# Reshaping a nanobody against the nucleoside-triphosphatase THEP1

Our starting design was a nanobody of 118 residues, modelled against the nucleoside-triphosphatase THEP1 from Rhodobacterales. All structures and binding outcomes here were computed, and none was measured.

Target sequence: MTLGYILAETRGEADRLLAELAARLQGEGRVVAGVVQSRAPSPGAHPCDMELAVLPEGPEIGISQRLGGGARGCRLDPASLEDAAVAVSARLSAGAEVLILNKFGAHEGSGRGFCPVLALALEQGIPALTAVNPRNLESFLAFTGGLETRLEADAHALHAWVEAALAR

Starting nanobody: EVQLQASGGGLVQPGGSLRLSCAASGIIVSTVIMSWYRQAPGKQREVVATIFGSGSTIYQDSVEGRFTISRDMAKNTVYLQMNSLKPEDTAVYFCNARSLQGGISQYWGQGTQVTVSS

This is the structural model for those sequences.
Amino acid sequence: MTLGYILAETRGEADRLLAELAARLQGEGRVVAGVVQSRAPSPGAHPCDMELAVLPEGPEIGISQRLGGGARGCRLDPASLEDAAVAVSARLSAGAEVLILNKFGAHEGSGRGFCPVLALALEQGIPALTAVNPRNLESFLAFTGGLETRLEADAHALHAWVEAALAR
Amino acid sequence: EVQLQASGGGLVQPGGSLRLSCAASGIIVSTVIMSWYRQAPGKQREVVATIFGSGSTIYQDSVEGRFTISRDMAKNTVYLQMNSLKPEDTAVYFCNARSLQGGISQYWGQGTQVTVSS
């Protein structure tokens, strides 16, 4: 199967692993499409202010919104998320070899966001890798229907899996 | 109301062939992701073949080259052609549809028994 995932149990670890994997694969000459979390925003920014880097060559898209009413949490801006998904789909069609998506979240669990991008990669046999928070695991498995492979949250394991999927 | 009706199971000798059918109503098979699953006694249900709306297909490694998923859009039916059957293919086979429109929705057919033995 050409869809791998890691279970994101530790804050920030999956984001770091996937961003580092994408950078490594690009440095090795692979055509990588997708989105990874970019660096933390400017000093003084709200913890929910984050940016995604659209691969391979940008842009960076700010997709976090603060929740109103004193609520604790962040919500991805749906319009920015959809814009990134359109860009990534175009890059898959232009000959990307690997898809890396920083996460399968609640938006994807509703069939939106990057969910159609993952479906496209599956249809085209393009190796895809993402991270899933435990709270979204049920939705993710409903989407994948057993086509997925769980991977260890380990840089060497992720890279080896991608190289094995590309060799097929 | 979405309904999936699986049929075509039976008893067959090793090396034999069967064709399963999944007749759909309430959805159009070319607009959703259609899959065949199987469940052997005491085991978890597993996907064996998938056909996407585009017509692209994916197979479980253990059945690739032996099983073929296909569809007939005039009959709104998905098929699983099973050749070179082995005892380990013995299971109840299920048809599944997944729609991504408006959320992730799943629909299951009733199972059809496939038994491969001498």
């Amino acid at each position: 199967m050409t869809l791998g995932y890691i279970l994101a149990e530790t804050r920030g670890e999956a984001d770091r692993l996937l961003a580092e994997l994408a950078a490594r694969l690009q440095g090795e000459g692979r055509v990588v499409a997708g989105v990874v979390q970019s660096r933390a925003p400017s000093p003084g920014a709200h913890p929910c202010d984050m940016e995604l880097a659209v691969l391979p060559e940008g842009p960076e898209i700010g997709i976090s919104q603060r929740l109103g009413g004193g609520a604790r949490g962040c919500r991805l801006d749906p319009a920015s998320l959809e814009d990134a998904a359109v860009a990534v789909s175009a890059r898959l069609s232009a000959g990307a070899e690997v898809l890396i998506l920083n996460k399968f979240g609640a938006h994807e669990g509703s069939g939106r966001g990057f969910c159609p991008v993952l479906a496209l990669a599956l249809e085209q046999g393009i190796p895809a890798l993402t991270a899933v928070n435990p709270r979204n695991l049920e939705s993710f498995l409903a989407f994948t229907g057993g086509l997925e492979t769980r991977l260890e949250a380990d840089a060497h394991a992720l890279h080896a899996w991608v190289e094995a999927a590309l060799a097929r | 109301e979405v309904q999936l009706q699986a049929s075509g199971g039976g008893l067959v000798q090793p090396g034999g062939s069967l064709r399963l059918s999944c007749a759909a109503s309430g959805i159009i098979v070319s607009t959703v992701i259609m899959s065949w699953y199987r469940q052997a006694p005491g085991k978890q249900r597993e996907v064996v073949a998938t056909i996407f709306g585009s017509g692209s297909t994916i197979y479980q490694d253990s059945v690739e080259g032996r099983f073929t998923i296909s569809r007939d859009m005039a009959k709104n039916t998905v098929y699983l052609q099973m050749n070179s059957l082995k005892p380990e293919d013995t299971a109840v086979y299920f048809c599944n549809a997944r729609s991504l429109q408006g959320g992730i929705s799943q629909y299951w057919g009733q199972g059809t028994q496939v038994t491969v033995s001498s």

Residues are numbered sequentially along each chain, without an antibody numbering scheme. The nanobody's CDR2 loop lay against a target helix, with Phe52 on the target's Leu122 and Glu123, and Ser54 hydrogen-bonded to that glutamate. In CDR3, Arg98 bonded to the backbone of the target's Phe143 and Thr144, while Leu100 and Ile104 leaned on Phe143. Framework residues Tyr37 and Val47 met the target loop at Gly145 and Gly146.

Each variant was built from the running best and compared with it. Every change was in the nanobody.

## Serine 56 to leucine, glycine 103 to alanine

Incorporating these changes sharply reduced predicted affinity, and we kept the starting design. Ser56 had rested against the target's Glu123, and Gly103 had shared a backbone hydrogen bond with its Ser110. The variant found no reliable pose, perhaps because one of these positions had little room to spare.

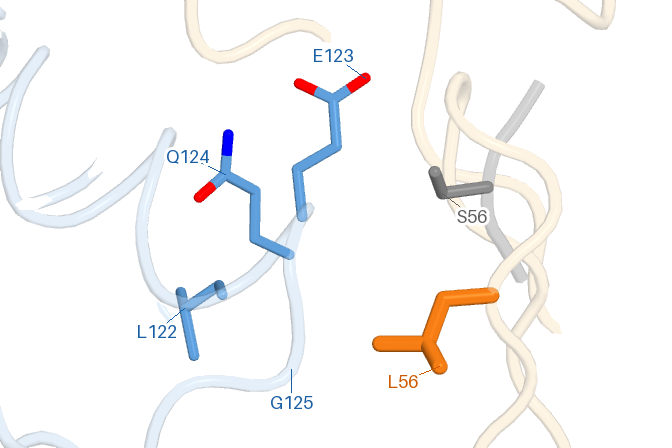
Serine 56 to leucine near the target's Leu122 and Glu123, with the old side chain gray, the new one orange and target residues blue. Throughout, dashed lines are the polar contacts of just the one model drawn; a bond that most other predictions lack is treated as absent in the text.

## Phenylalanine 52 to tryptophan, serine 56 to alanine

With this pair, the nanobody's predicted hold tightened greatly, giving a new running best. Phe52 had lain on the target's Leu122 and Glu123. Trp52 spanned Ala119, Leu122, Phe143 and Leu147 and hydrogen-bonded to the Phe143 backbone. An indole offers both a broad nonpolar face and an NH donor, which plausibly suited this hydrophobic patch. Ala56 kept the target's Glu123 and added Ala119.

The pose shifted too. The nanobody's Ile33 reached the target's Phe143, and Thr57 bonded to Glu123, while Ser54 lost its bond to Glu123 and Arg98 its bond to Phe143. We could not apportion the gain between the two changes.

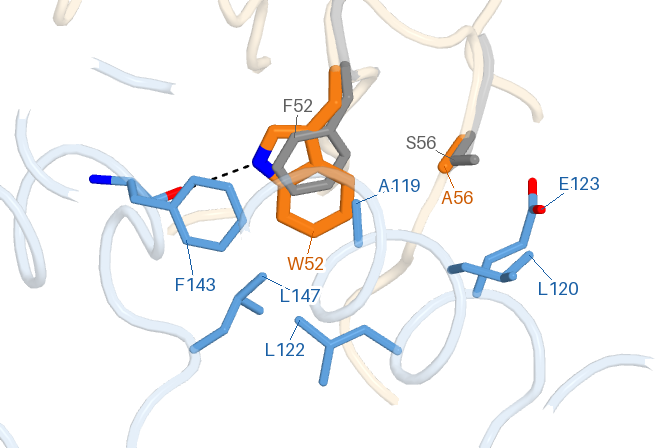
Phenylalanine 52 to tryptophan and serine 56 to alanine, overlaid on the new pose near the target's Ala119, Leu122, Glu123 and Phe143.

## Tryptophan 52 to phenylalanine, serine 99 to aspartate

This variant was worth a look because it badly impaired predicted binding, and it was dropped. Phe52 retreated to the target's Leu122 and Glu123, giving up the indole's hydrogen bond and wider reach, and several starting contacts returned. Position 99 made no lasting contact either way, so the smaller ring was the likelier cause.

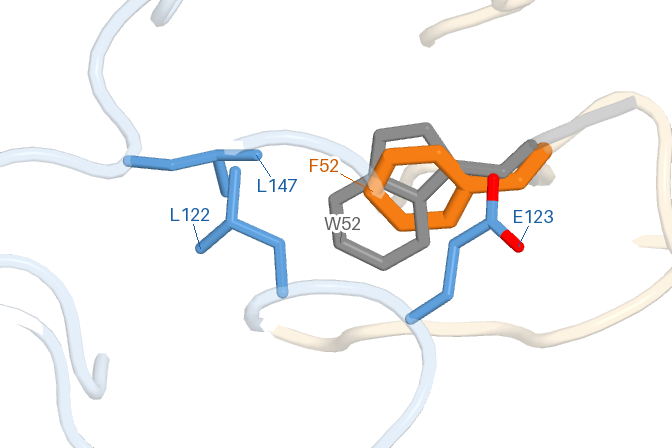
Tryptophan 52 to phenylalanine, overlaid on the new pose beside the target's Leu122, Glu123 and Leu147.

## Arginine 98 to phenylalanine, isoleucine 104 to threonine

Incorporating these two cut predicted affinity steeply, so neither was kept. In the running best, Arg98 touched the target's Ala142 and bonded to its backbone, while Ile104 lay on Glu138 and Ser139. No dependable pose emerged afterward. A phenyl ring cannot donate that bond, and threonine offers less nonpolar surface; either might have mattered.

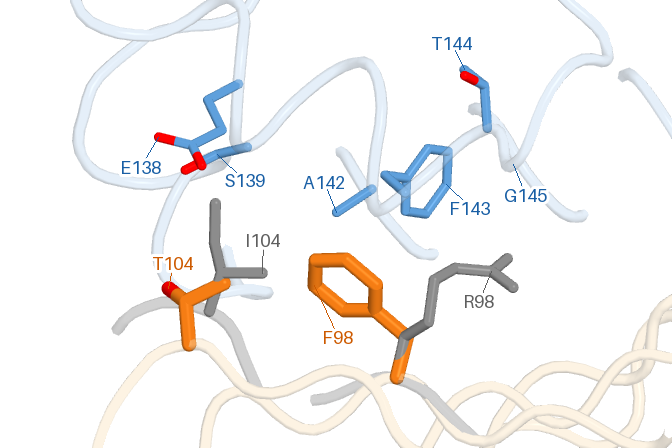
Arginine 98 to phenylalanine and isoleucine 104 to threonine, placed on the earlier pose near the target's Glu138, Ser139 and Ala142.

## Tyrosine 59 to asparagine, isoleucine 104 to valine

With these changes, the modelled hold tightened, and both entered the running best. Val104 retained the target's Glu138 and Ser139 and added Ala142, which the nanobody's Leu100 also reached. The shorter side chain may have let CDR3 settle against this helix. Thr57 lost one bond to the target's Glu123. Position 59 had no steady contact, though an indirect contribution remained possible.

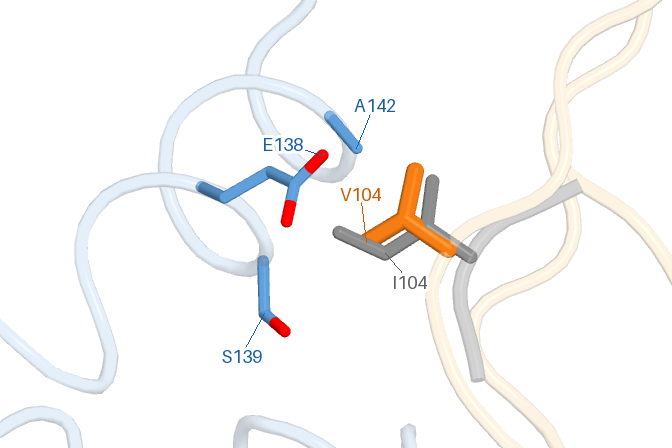
Isoleucine 104 to valine beside the target's Glu138, Ser139 and Ala142.

## Valine 29 to phenylalanine, glutamine 101 to arginine

This pair merited a look because it left predicted binding about the same, and the running best stood. Position 29, in CDR1, stayed out of the interface, and arginine, like glutamine, only grazed the target's Ser110. The nanobody's Leu100 lost contact with the target's Phe143 without evident net cost.

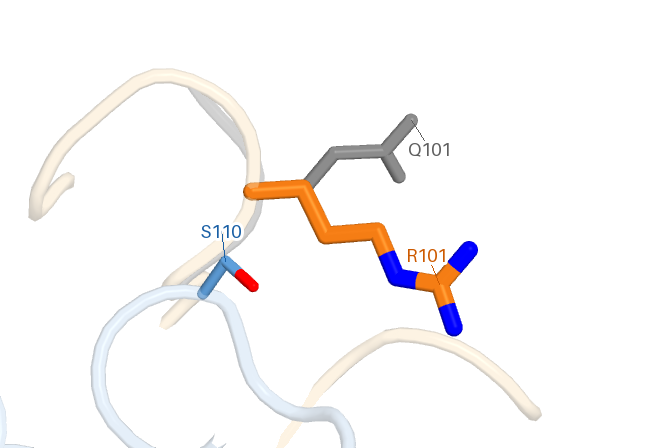
Glutamine 101 to arginine near the target's Ser110.

## Glycine 55 to alanine, alanine 56 to serine, leucine 100 to tyrosine

Incorporating all three lowered predicted affinity drastically, and we moved on without them. Leu100 had nestled among the target's Ser110, Gly111, Ser139, Ala142 and Phe143. Gly55 had brushed its Glu123, and Ala56 had met Ala119 and Glu123. No convincing pose remained. Tyrosine may have fitted poorly, or the CDR2 loop may have been disturbed.

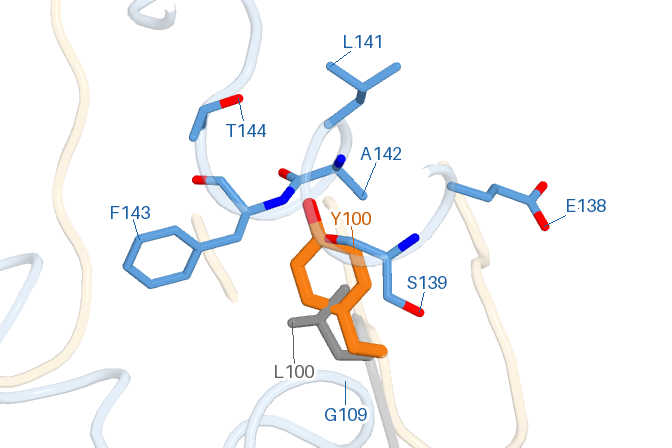
Leucine 100 to tyrosine, placed on the earlier pose near the target's Ser139, Ala142 and Phe143.

## Tryptophan 52 to phenylalanine, leucine 100 to glycine

With these substitutions, the predicted hold loosened greatly, and they were discarded. Phe52 again fell back to the target's Leu122 and Glu123 as the pose shifted. Gly100, lacking a side chain, merely skimmed the target's Gly111, Arg112, Cys115 and Phe143. Both changes removed nonpolar surface from around Phe143, a plausible reason for the loss.

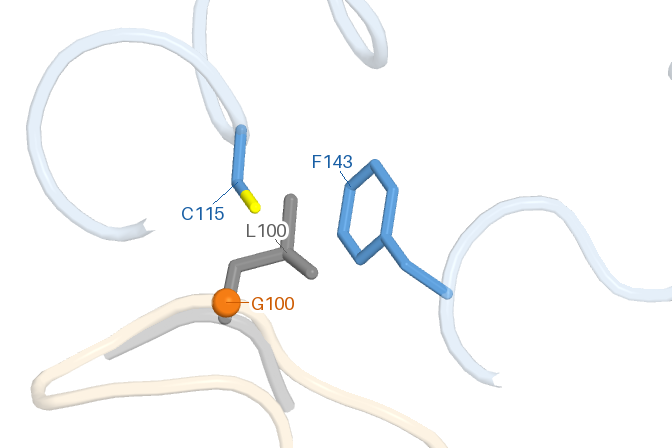
Leucine 100 to glycine, overlaid on the new pose near the target's Cys115 and Phe143.

## Isoleucine 58 to valine, serine 99 to aspartate, glutamine 101 to arginine

This trio deserved a look because it improved predicted binding, becoming the running best. Val58 kept the target's Leu147 but lost Leu122, Asp99 made no steady contact, and Arg101 still only brushed the target's Ser110. These contacts did not explain the gain.

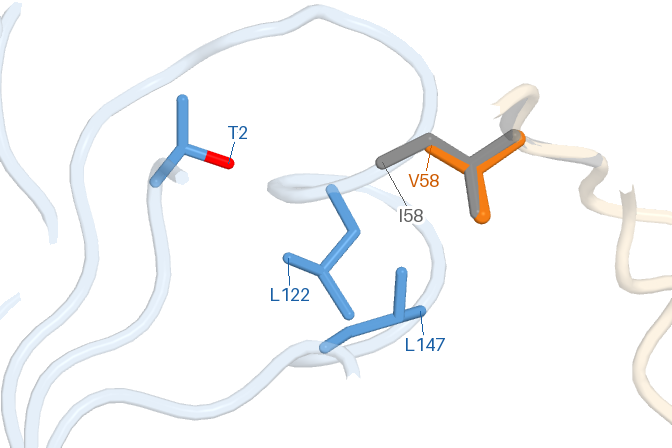
Isoleucine 58 to valine beside the target's Leu122 and Leu147.

## Glycine 55 to alanine, leucine 100 to alanine

Incorporating two alanines greatly reduced predicted affinity, so the running best stayed. No reliable pose was found. A methyl group probably could not replace leucine against the target's Ser110, Gly111, Ala142 and Phe143. Gly55, at the fringe near the target's Glu123, may also have supplied useful backbone flexibility.

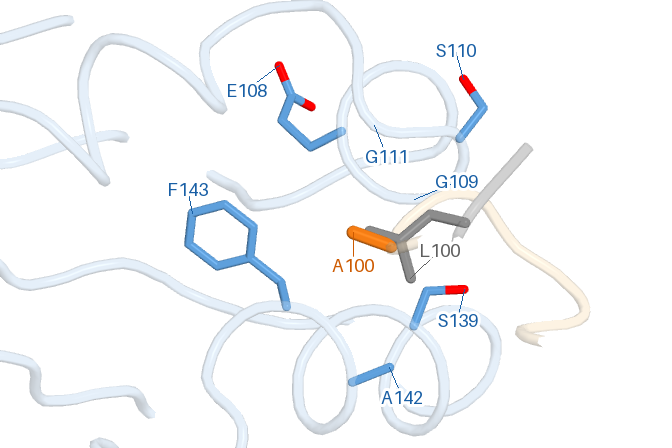
Leucine 100 to alanine, placed on the earlier pose near the target's Ser110, Gly111, Ala142 and Phe143.

## Serine 54 to glycine, arginine 98 to glycine, leucine 100 to isoleucine

With these three, the computed hold weakened severely, and none was retained. The variant had no trustworthy pose. Ser54 had only skimmed the target's Ala119, whereas Arg98 had bonded to its Ala142, which a glycine could not mimic. Isoleucine branches nearer the backbone than leucine and may have fitted differently against the target's Phe143.

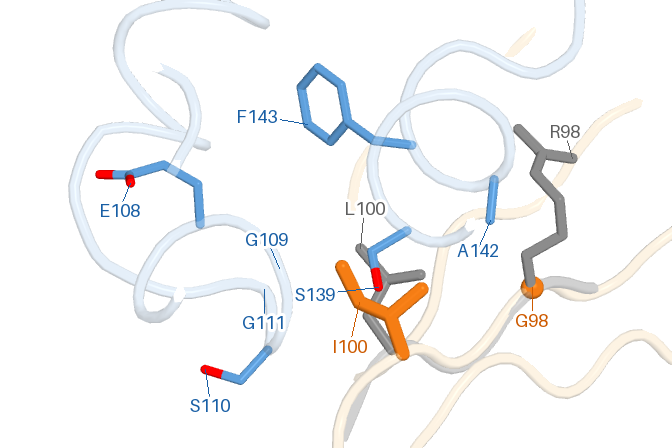
Leucine 100 to isoleucine and arginine 98 to glycine, placed on the earlier pose near the target's Ser110, Ala142 and Phe143.

## Arginine 98 to isoleucine, valine 104 to threonine

This variant was instructive because it greatly impaired predicted binding, and it was set aside. Both positions left the target's Ala142 as the nanobody adopted a different pose. Ile98 lay on the target's Glu20 and Ala23, while Thr104 touched Ala23 and Gln26 and bonded to the Pro56 backbone. The new contacts apparently could not replace the old.

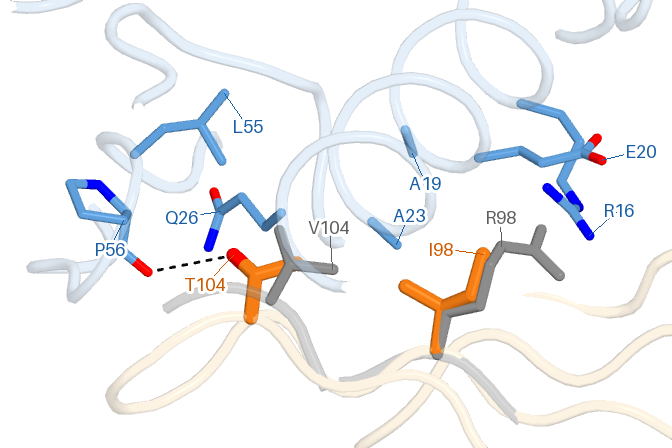
Valine 104 to threonine and arginine 98 to isoleucine, overlaid on the new pose near the target's Glu20, Ala23, Gln26 and Pro56.

## Leucine 100 to aspartate, valine 104 to proline

Incorporating this pair lowered predicted affinity sharply, and we left it behind. Asp100 kept only a glancing contact with the target's Phe143, and Pro104 lost valine's contacts with Glu138, Ser139 and Ala142. A carboxylate is costly to bury against nonpolar surface, and proline may have reshaped the loop.

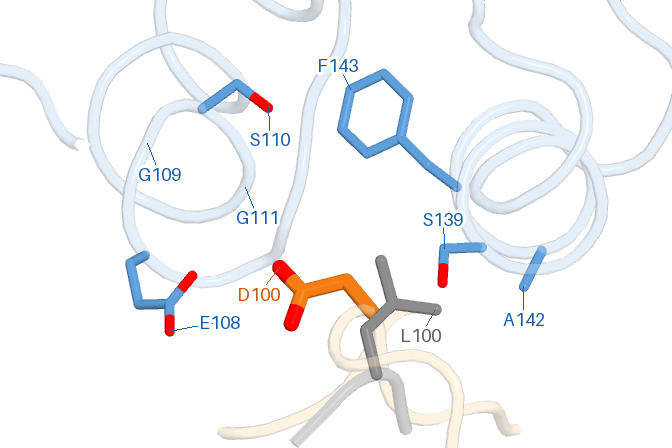
Leucine 100 to aspartate near the target's Ser110, Ala142 and Phe143.

## Tryptophan 52 to phenylalanine, valine 104 to isoleucine

With both starting residues restored, the predicted hold loosened greatly, so the running best stood. Phe52 withdrew to the target's Leu122 and Glu123, and Ile104 moved to its Gly109, Ala142 and Phe143. The nanobody's Ile33 and Ala56 lost their contacts. The recurring shift suggested that tryptophan helped set the whole pose.

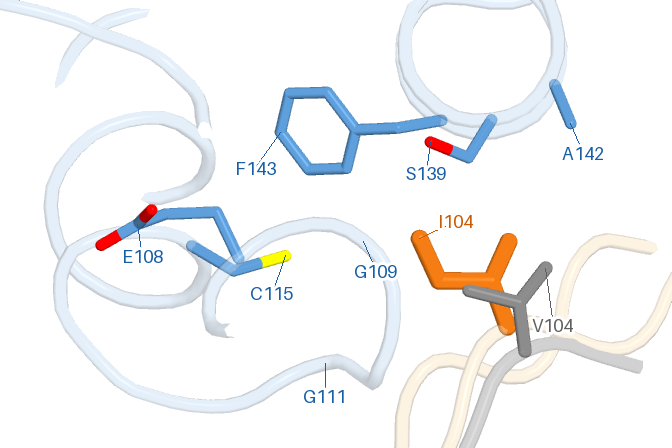
Valine 104 to isoleucine, overlaid on the new pose near the target's Gly109, Ala142 and Phe143.

## Isoleucine 33 to glycine, leucine 100 to methionine, arginine 101 to lysine

These changes were worth examining because they badly weakened predicted binding, and none was kept. Gly33 lost isoleucine's contact with the target's Phe143. Met100 retained the target's Ser110 and Phe143 but traded Gly111 and Ala142 for Gly109. Lys101 still just grazed Ser110. Thinner nonpolar cover around Phe143 was a plausible cause.

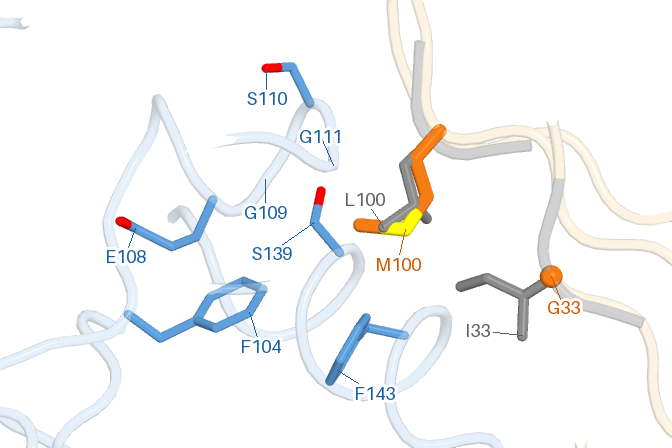
Leucine 100 to methionine and isoleucine 33 to glycine near the target's Gly109, Ser110 and Phe143.

## Threonine 57 to lysine, arginine 98 to leucine

Incorporating these changes greatly reduced predicted affinity, leaving the running best in place. The nanobody docked differently. Lys57 lost the backbone bond to the target's Glu123, despite their opposite charges, and Leu98 left the target's Ala142 for Ala19 and Ala23. Again, a side chain unable to hydrogen-bond at position 98 accompanied a lost pose.

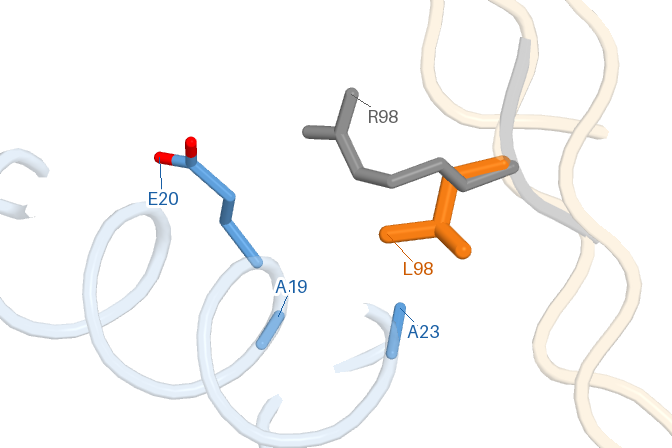
Arginine 98 to leucine, overlaid on the new pose near the target's Ala19, Glu20 and Ala23.

## Alanine 56 to valine, leucine 100 to tyrosine

With these larger residues, the modelled hold loosened drastically, and neither survived. No credible pose was found. Valine may have crowded the target's Ala119 and Glu123, where alanine had fitted, or tyrosine may have been ill-shaped for leucine's place beside Ala142 and Phe143.

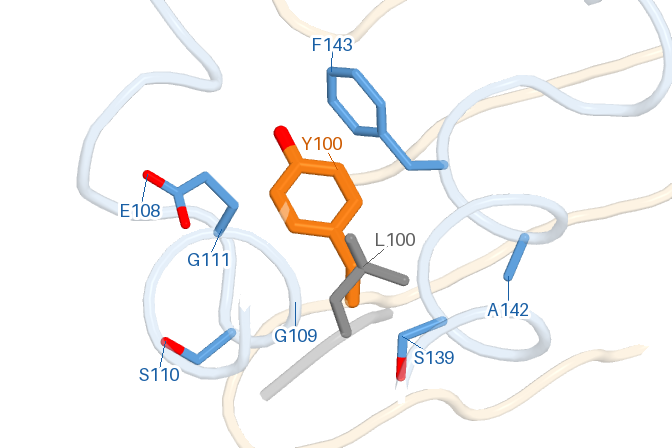
Leucine 100 to tyrosine near the target's Ser110, Ala142 and Phe143.

## Isoleucine 33 to threonine, threonine 50 to asparagine, arginine 101 to phenylalanine

This combination was worth a look because it greatly impaired predicted binding, and it was dropped. Thr33 only brushed the target's Phe143, and Phe101 remained marginal at Ser110. Asn50 bonded to the target's Thr144 backbone and pressed on Leu147, which threonine had merely grazed, while the nanobody's Trp52 lost Leu147. The new bond and several peripheral contacts apparently did not repay the weaker hydrophobic packing.

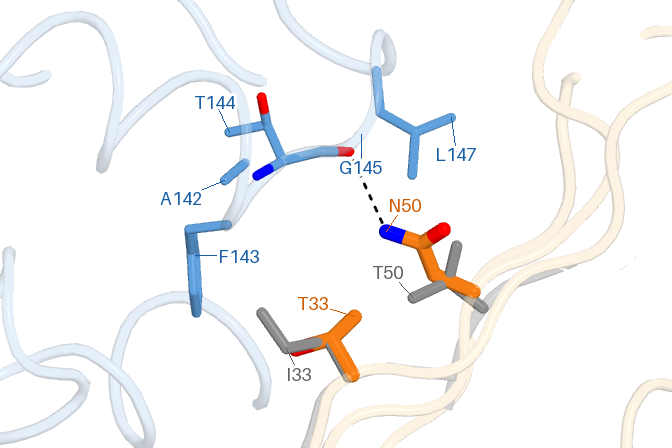
Threonine 50 to asparagine and isoleucine 33 to threonine near the target's Phe143, Thr144 and Leu147.

## What this target wanted from a binder

The best design overall carried Trp52, Ala56, Val58, Asn59, Asp99, Arg101 and Val104. It was predicted to bind far better than the start, through a confidently modelled interface.

Final nanobody: EVQLQASGGGLVQPGGSLRLSCAASGIIVSTVIMSWYRQAPGKQREVVATIWGSGATVNQDSVEGRFTISRDMAKNTVYLQMNSLKPEDTAVYFCNARDLRGGVSQYWGQGTQVTVSS

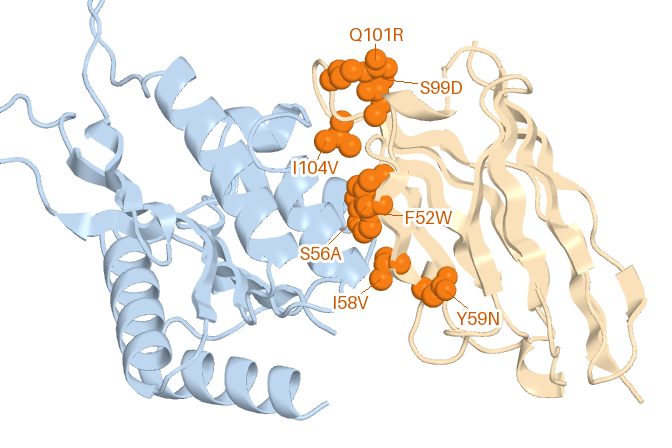
The final complex, with the target pale blue, the nanobody pale orange and side chains that differ from the start as orange spheres.

The predictions favored nonpolar cover around the target's Phe143, supplied by the nanobody's Ile33, Trp52 and Leu100. Tryptophan also reached the target's Ala119, Leu122 and Leu147 and bonded to its backbone. They favored arginine at position 98, bonded to the target's Ala142, a small alanine at 56, and a compact valine at 104.

Around that core, the nanobody's Tyr37 bonded to the target's Gly145, Thr57 bonded to Glu123, Val47 and Val58 rested on Leu147, and Asp61 formed a salt bridge with Arg168. Positions 59, 99 and 101 made little or no contact.

The predictions disfavored shrinking Trp52, replacing Arg98 or Leu100, making Ile33 smaller or polar, enlarging Gly55 or Ala56, and putting threonine or proline at 104. Because changes always came in groups, each preference remained an inference, best supported where the same pattern recurred, at positions 52, 98 and 100.